The starting design is a nanobody that rests its CDR3 loop against the RNA chaperone Hfq from Chromobacterium.

Target sequence: MQNHTQAGQHRFKGHDAVLARAQDAKKEIALRLMDGTYVSGVIVARDRYTISLRAPSKGVWIYYKSAICGFSVAE

Starting nanobody: QVQLVESGGGSVQAGGSLRLSCAASGQISSFRVVGWFRQAPGKEREGVAALNTGDGKTYYADSVKGRFTVSLDNAKNTVYLQMNSLKPEDTALYYCAATRFSIGQVLNPLNYAYWGQGTQVTVSA

Folding the sequences together gives this model.
């Protein structure tokens, strides 16, 4: 259920709506990191500054959004 | 949940051939890229070959070009690595790895989320 507050200091950007849907659907995503590498997993938590992924072979890692240059959601 | 299992490793004389298989417990076509990696004792894991399951494009490390061929058999749900003209330098533990995403640097092991346990290849002089 969406918060009825239309503005405020916690307004999420459009990319966060995509992340929220991927998290809710438990879809795997890939993050492209600023060093050119990719990491992937299912979002298990996120906040204003971070995305936490559970990966099949790596467990749970927390990634700072500032290290991410883009992301993709598995179909 | 999807698991990758390698097979076909073994010992062979230099100049010989082996074919490795990577079977997936789910559909292999659900992965966008499947790659073969190897690690010799005391060395870092390195990319050997990779295949994009969507367009069939293949990629090879310079050290194996012309000798190794990666291929996909969708009906058998298996990716193969045909290794010909084997050299002692090819001795390593060989891993199958996969990702569901289009990636750059397809021979970089850091870009893969799913890994098998490995199969040993030993090439004697």
């Amino acid at each position: 259920m969406q918060n009825h507050t239309q503005a405020g200091q916690h307004r999420f950007k459009g990319h966060d709506a995509v992340l929220a849907r991927a998290q809710d659907a438990k879809k795997e995503i890939a993050l492209r990191l600023m060093d050119g590498t990719y990491v992937s997993g299912v979002i298990v938590a996120r906040d204003r500054y971070t995305i936490s992924l559970r990966a099949p072979s790596k467990g749970v890692w927390i990634y700072y959004k500032s290290a991410i240059c883009g992301f993709s959601v598995a179909e | 949940q999807v698991q990758l299992v390698e097979s076909g490793g073994g010992s062979v004389q230099a100049g010989g051939s082996l074919r490795l298989s990577c079977a997936a417990s789910g559909q292999i076509s659900s992965f966008r890229v499947v790659g073969w990696f190897r690690q010799a004792p005391g060395k870092e894991r390195e990319g050997v070959a990779a295949l994009n399951t969507g367009d069939g494009k293949t990629y090879y490390a310079d050290s194996v070009k012309g000798r190794f061929t990666v291929s996909l058999d969708n009906a058998k749900n298996t990716v193969y690595l045909q290794m010909n003209s084997l050299k002692p330098e090819d001795t390593a533990l060989y891993y199958c790895a996969a990702t569901r995403f289009s990636i750059g640097q397809v021979l970089n092991p850091l870009n893969y989320a799913y890994w098998g346990q490995g199969t040993q290849v030993t090439v004697s002089a």

Numbering runs sequentially along each chain, without an antibody scheme. The nanobody's F101 lies across several Hfq strand residues, R100 and Y114 meet Hfq's E28, and I103, G104 and N111 gather around Hfq's Y38.

All structures and binding effects here are computed, and none has been tested experimentally. Each step modifies the working design, the best so far, and substitutions carry forward only where stated.

## Step 1

F101->M + G104->M + A113->N. F101 packs against Hfq's E28, I29, A30, S40, S72, V73 and A74, while the backbones of G104 and A113 hydrogen-bond to Hfq's Y38 and S57, respectively. Should these be adopted, the target is predicted to be held far more weakly. No reliable pose emerges, perhaps because flexible methionine replaces a broad ring poorly.

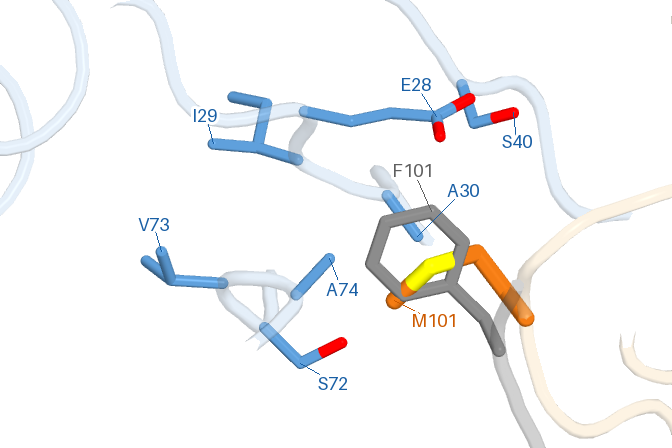
F101->M near Hfq's I29, A30 and S72, with the old side chain gray, the new one orange and target residues blue. Dashes in these pictures mark polar contacts in a single prediction; a bond that most other predictions lack is treated as absent in the text.

## Step 2

G104->L + L110->S + N111->M. G104 and N111 hydrogen-bond to Hfq's Y38, and L110 grazes Hfq's T37, Y38 and K58. With these applied, predicted binding is reduced. The pose is uncertain, though methionine could not repeat asparagine's side-chain hydrogen bond.

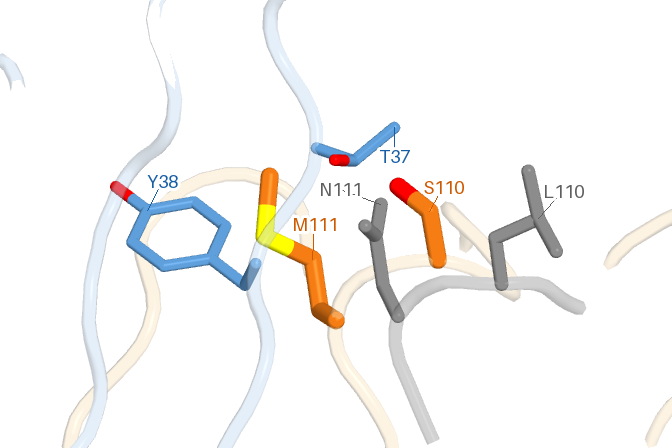
N111->M + L110->S near Hfq's T37 and Y38.

## Step 3

I103->F + Y114->F. I103 leans on Hfq's Y38, while Y114 hydrogen-bonds to Hfq's E28 and packs against it and P56. The short version: worse predicted binding. The nanobody finds no clear placement, and losing the tyrosine hydroxyl may matter in this arrangement.

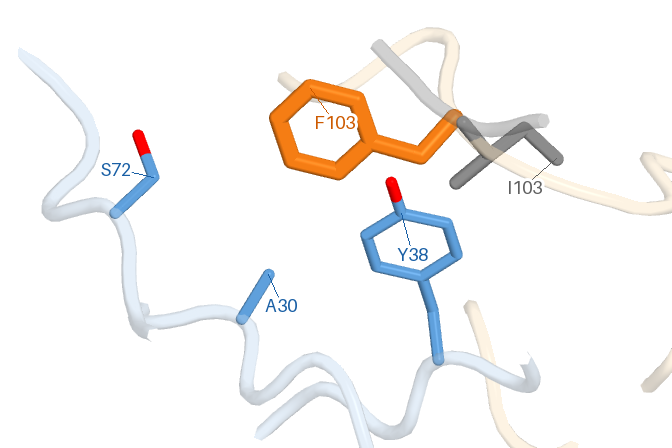
I103->F beside Hfq's A30, Y38 and S72.

## Step 4

N111->Q. N111 rests on Hfq's Y38 and hydrogen-bonds to its backbone. As far as modeled binding goes, this substitution is detrimental. The docking becomes doubtful. Glutamine keeps the amide but adds a carbon, possibly too much reach for the loop as it sits here.

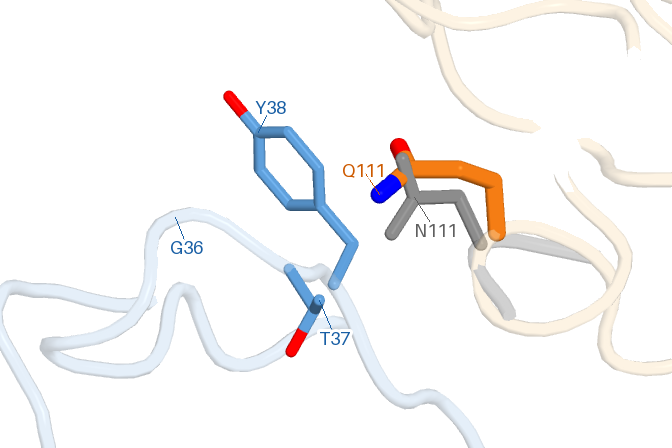
N111->Q near Hfq's G36, T37 and Y38.

## Step 5

F101->N + I103->W + A113->N. F101 covers the patch around Hfq's A30, I103 touches Hfq's Y38, and A113's backbone bonds to Hfq's S57. If these go ahead, the working design is expected to remain much the better binder. The model settles on no pose, plausibly because small, polar asparagine cannot supply F101's packing.

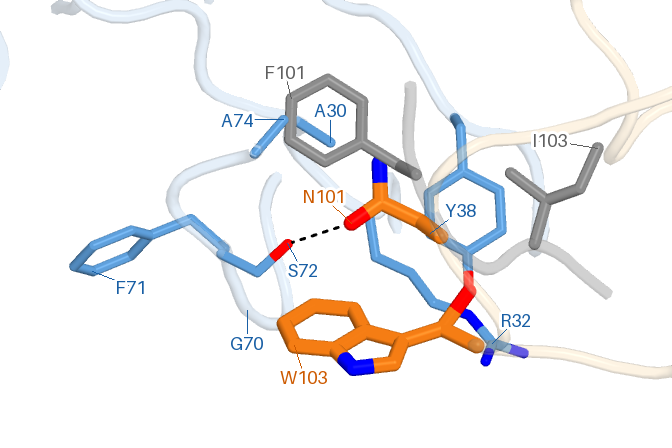
F101->N + I103->W near Hfq's A30, Y38 and S72.

## Step 6

R100->N + N111->I + Y114->R. R100 forms a salt bridge with Hfq's E28, Y114 hydrogen-bonds to the same glutamate, and N111 bonds to Hfq's Y38. Should these be adopted, the predicted hold on the target will be far weaker. No trustworthy pose remains, and disturbing both polar attachment points together may be why.

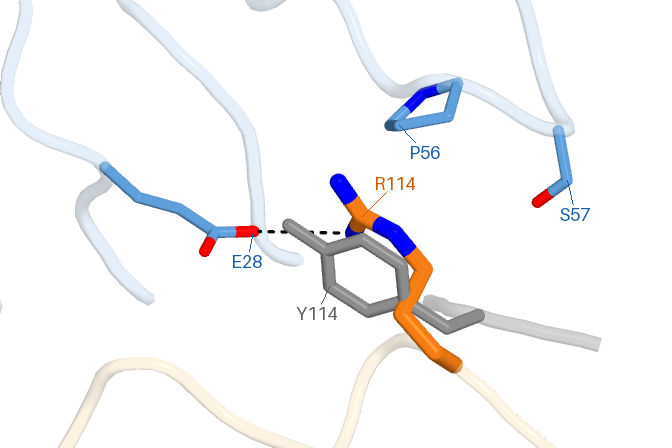
Y114->R near Hfq's E28, P56 and S57.

## Step 7

G54->K + I103->F + Q105->E. G54, in CDR2, has no steady contact, I103 meets Hfq's Y38, and Q105 brushes Hfq's G36. With these applied, modeled binding is reduced. The placement is unresolved, so the contacts offer no explanation.

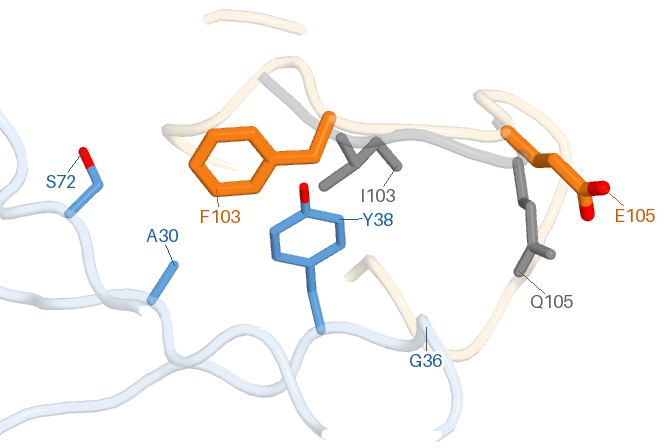
I103->F + Q105->E near Hfq's A30, G36 and Y38.

## Step 8

I103->F + L110->D + A113->N. I103 lies against Hfq's Y38, L110 skims Hfq's T37, Y38 and K58, and A113's backbone bonds to Hfq's S57. The short version: likely little change in predicted binding, so the working design stays.

F103 spreads over Hfq's A30, Y38 and S72. D110's backbone bonds to Hfq's K58, N113 bonds to Hfq's E28, S40 and K58, and the nanobody's R32 gains a salt bridge to Hfq's E75. But G104 and N111 lose their bonds to Hfq's Y38, and F101 leaves Hfq's V73. Gains and losses seem to cancel.

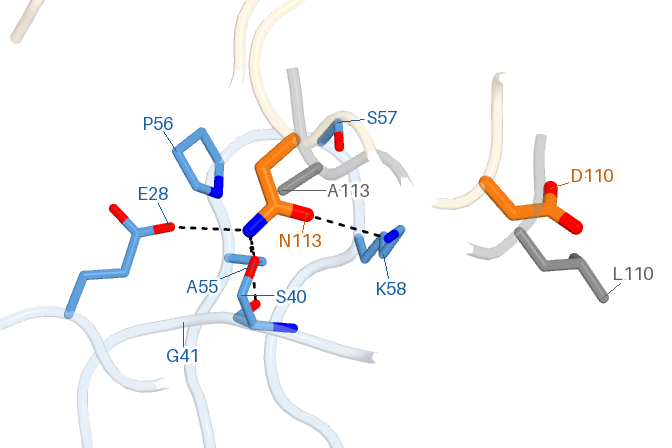
A113->N + L110->D near Hfq's E28, S40 and K58.

## Step 9

I103->F + N108->R. I103 contacts Hfq's Y38, and N108 only just reaches Hfq's T37. For predicted binding, the pair is detrimental. Without a dependable pose, the cost cannot be assigned to the larger ring or the new charge.

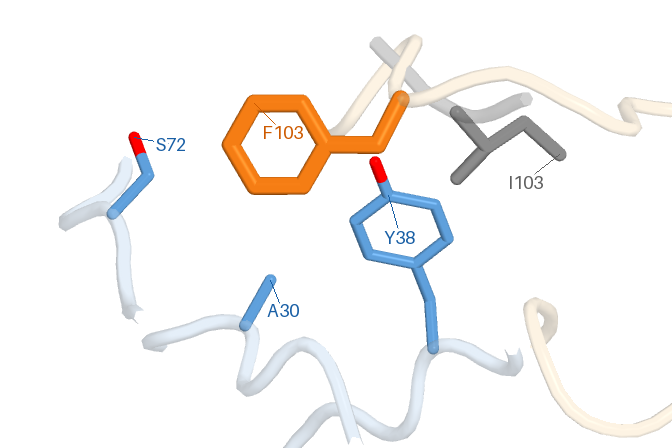
I103->F against Hfq's A30, Y38 and S72.

## Step 10

R100->G + L110->R + N111->G. R100 pairs with Hfq's E28, L110 sits lightly by Hfq's T37, Y38 and K58, and N111 bonds to Hfq's Y38. If these go ahead, the working design is predicted to bind far better than the variant. No pose is convincing. The glycines remove interacting side chains and may also slacken the loop.

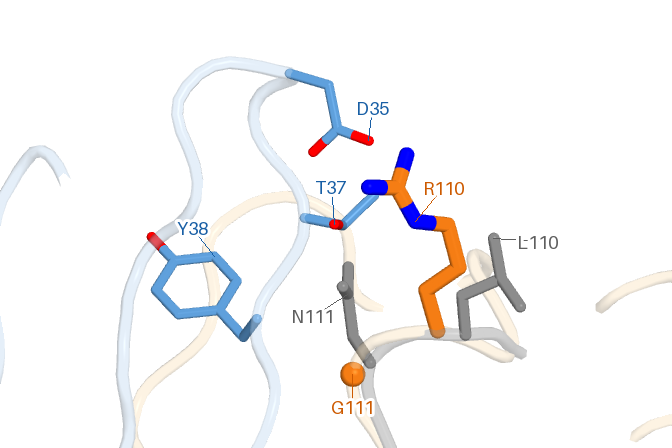
L110->R + N111->G near Hfq's D35, T37 and Y38, with the designs superimposed.

## Step 11

Y112->R. Y112, in CDR3, makes no lasting contact with Hfq. Should this be adopted, the target is expected to be held more weakly. The pose is unclear and contacts do not explain the loss, although the tyrosine might support the loop's shape.

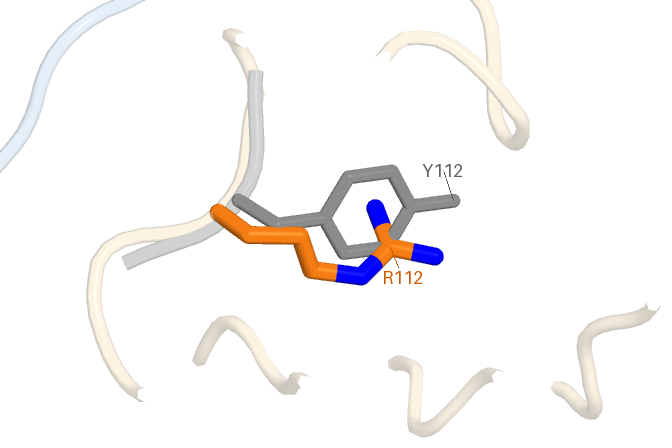
Y112->R, with no target residue close enough to draw.

## Step 12

L110->F + Y114->F. L110 has only glancing contact around Hfq's T37, while Y114 bonds to Hfq's E28 and rests on Hfq's P56. With both applied, computed binding is reduced. The model cannot place the nanobody firmly. As in step 3, the missing hydroxyl is a suspect, but its effect is not isolated.

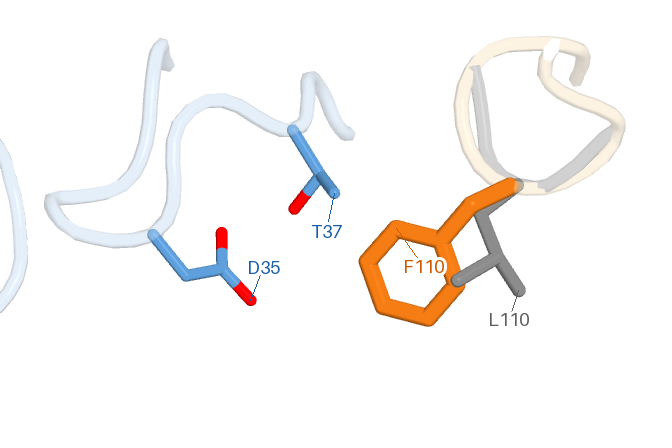
L110->F near Hfq's D35 and T37, with the designs superimposed.

## Step 13

R100->Y + I103->F + N111->Q. R100 holds the salt bridge to Hfq's E28, while I103 and N111 flank Hfq's Y38. The short version: far better predicted binding, and this becomes the working design.

The pose shifts. Y100 packs on Hfq's A74 and bonds through its backbone to Hfq's E28. F103 covers Hfq's A30 and Y38, and Q111 retains the packing and bond to Y38. The nanobody's T99 now bonds to Hfq's E28, its framework R45 bonds to the backbone of Hfq's P56, and its P109 packs on that proline. Lost are F101's contact with Hfq's S40, G104's bond to Hfq's Y38 and Y114's original bond to Hfq's E28.

Since N111->Q alone lowered predicted binding, the gain probably comes from the combination fitting a different pose.

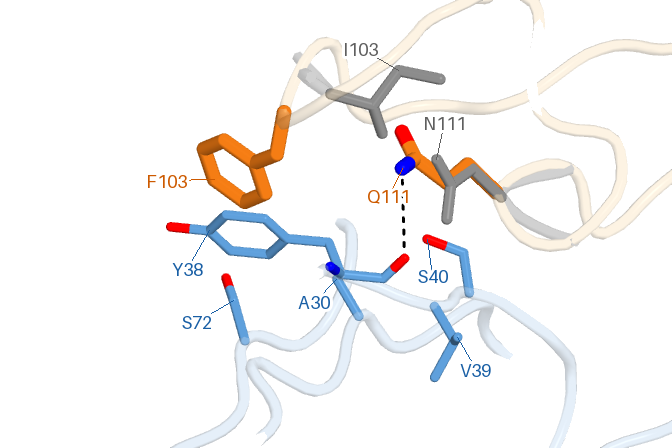
N111->Q + I103->F near Hfq's A30, Y38 and S40, with the designs superimposed.

## Step 14

S102->D + A113->G. S102 has no steady contact, and A113 now packs against Hfq's E28 and G41. For modeled binding, the pair is beneficial, and both substitutions carry forward.

G113's backbone hydrogen-bonds to Hfq's E28, D102 makes no steady contact, and Q111 stops packing on Hfq's Y38. Removing a methyl group may let the backbone approach more closely, though an indirect contribution from D102 is possible.

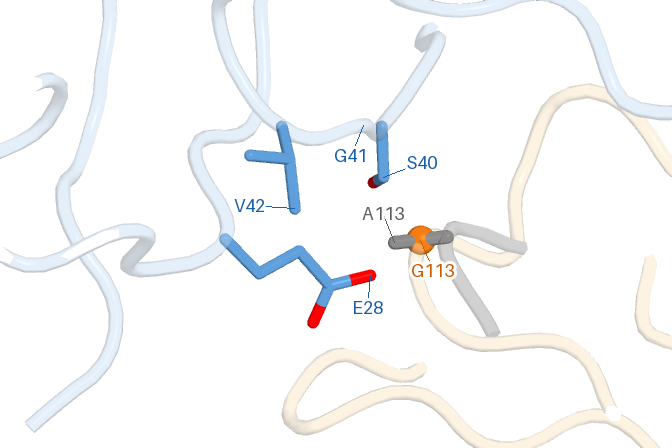
A113->G near Hfq's E28, S40, G41 and V42.

## Step 15

Y114->F. Y114 now packs against Hfq's E28 and V42 and hydrogen-bonds to that glutamate's backbone. If this goes ahead, the working design is predicted to be outperformed, so the variant takes its place.

F114 keeps the packing without the bond. Perhaps the hydroxyl no longer repays the cost of shedding water here. Steps 3 and 12 included the same substitution, but with different partners and from the original pose.

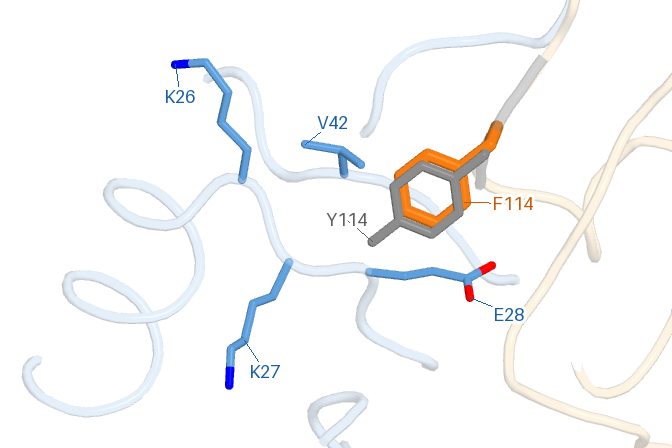
Y114->F beside Hfq's K26, E28 and V42.

## Step 16

F103->I + L110->K + Q111->S. F103 covers Hfq's A30 and Y38, and Q111 bonds to Y38's backbone. L110 now nestles against Hfq's V39, P56 and W61, with a backbone-to-backbone bond to Hfq's S40. Should these be adopted, the predicted grip will be far weaker. No credible pose is found. Lysine probably suits that hydrophobic patch poorly, while the other replacements shorten their reach.

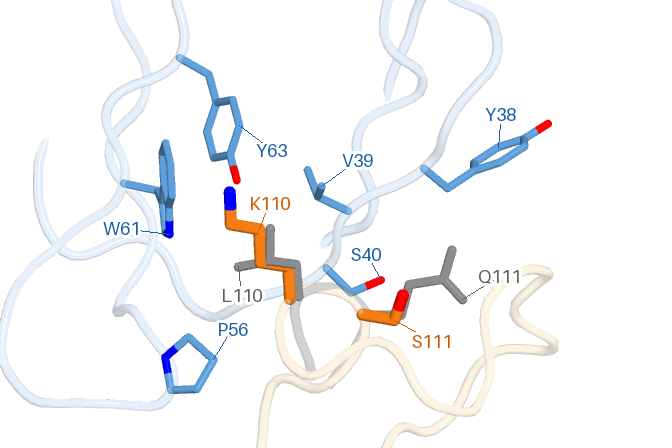
L110->K + Q111->S near Hfq's Y38, V39 and W61, with the designs superimposed.

## Step 17

L110->V + F114->L. L110 packs among Hfq's V39, P56 and W61, and F114 lies on Hfq's E28 and V42. With both applied, predicted binding is sharply reduced. The pose becomes unreliable. Both replacements are hydrophobic but smaller, suggesting that size and shape matter at one or both sites.

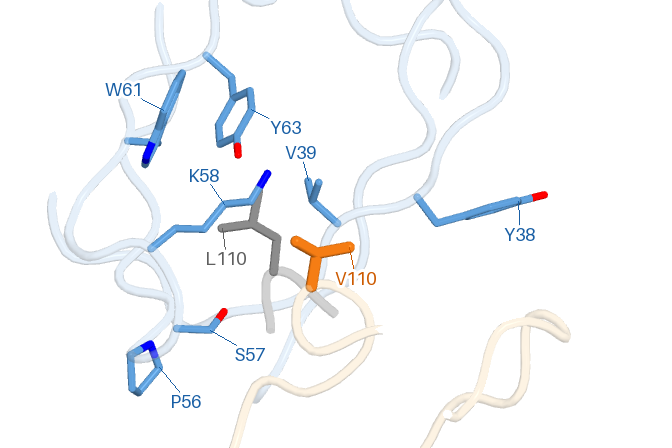
L110->V near Hfq's V39, P56 and W61.

## Step 18

L110->Q + Q111->Y. L110 occupies the patch by Hfq's W61, and Q111 bonds to the backbone of Hfq's Y38. The short version: much worse predicted binding. No firm placement emerges. A polar amide may be unwelcome among those hydrophobic residues, and tyrosine may not reproduce glutamine's bond.

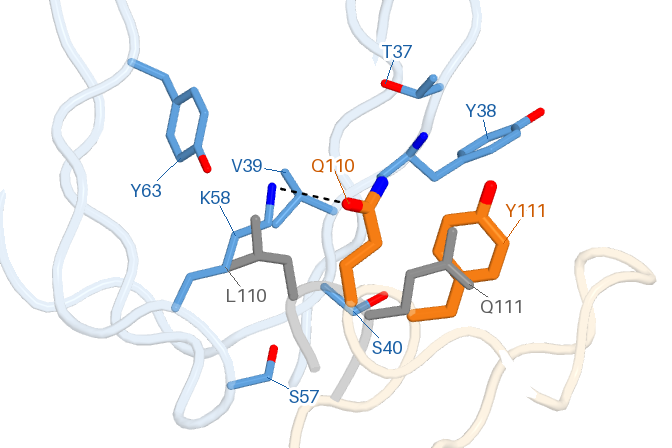
L110->Q + Q111->Y near Hfq's Y38, V39 and S40.

## The final design

The best design comes from step 15 and carries R100->Y + S102->D + I103->F + N111->Q + A113->G + Y114->F. It is predicted to bind far better than the start, with a confidently modeled interface.

Final nanobody: QVQLVESGGGSVQAGGSLRLSCAASGQISSFRVVGWFRQAPGKEREGVAALNTGDGKTYYADSVKGRFTVSLDNAKNTVYLQMNSLKPEDTALYYCAATYFDFGQVLNPLQYGFWGQGTQVTVSA

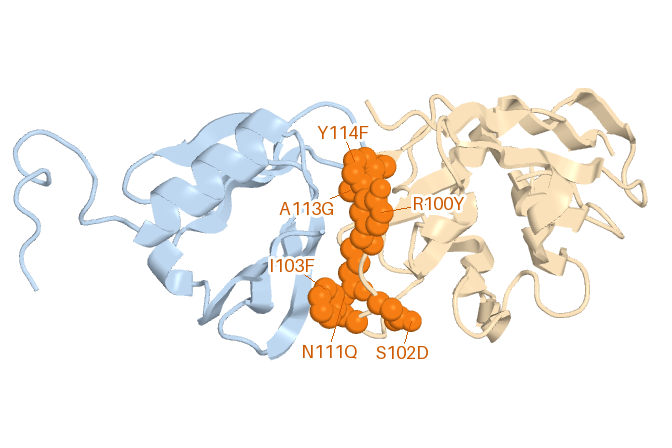
The whole final complex, with Hfq pale blue, the nanobody pale orange and the substituted side chains as orange spheres.

The predictions favor aromatic rings at nanobody positions 100, 101 and 103, covering the Hfq surface that includes A74, I29, A30, S72 and Y38. They favor leucine at 110 against Hfq's V39, P56 and W61, and phenylalanine at 114 against Hfq's E28 and V42.

Hydrogen bonds complete the fit: Q111 and L110 reach the backbone of Hfq's Y38 and S40, respectively, while T99 and the backbones of Y100 and G113 engage Hfq's E28, with no salt bridge needed.

The models argue against giving up the ring at 101 and, in the final pose, against smaller or polar residues at 110, although those changes were only tried in combination. Preferences at 111 and 114 appear to depend on the pose, so they are best judged together with the rest of the loop.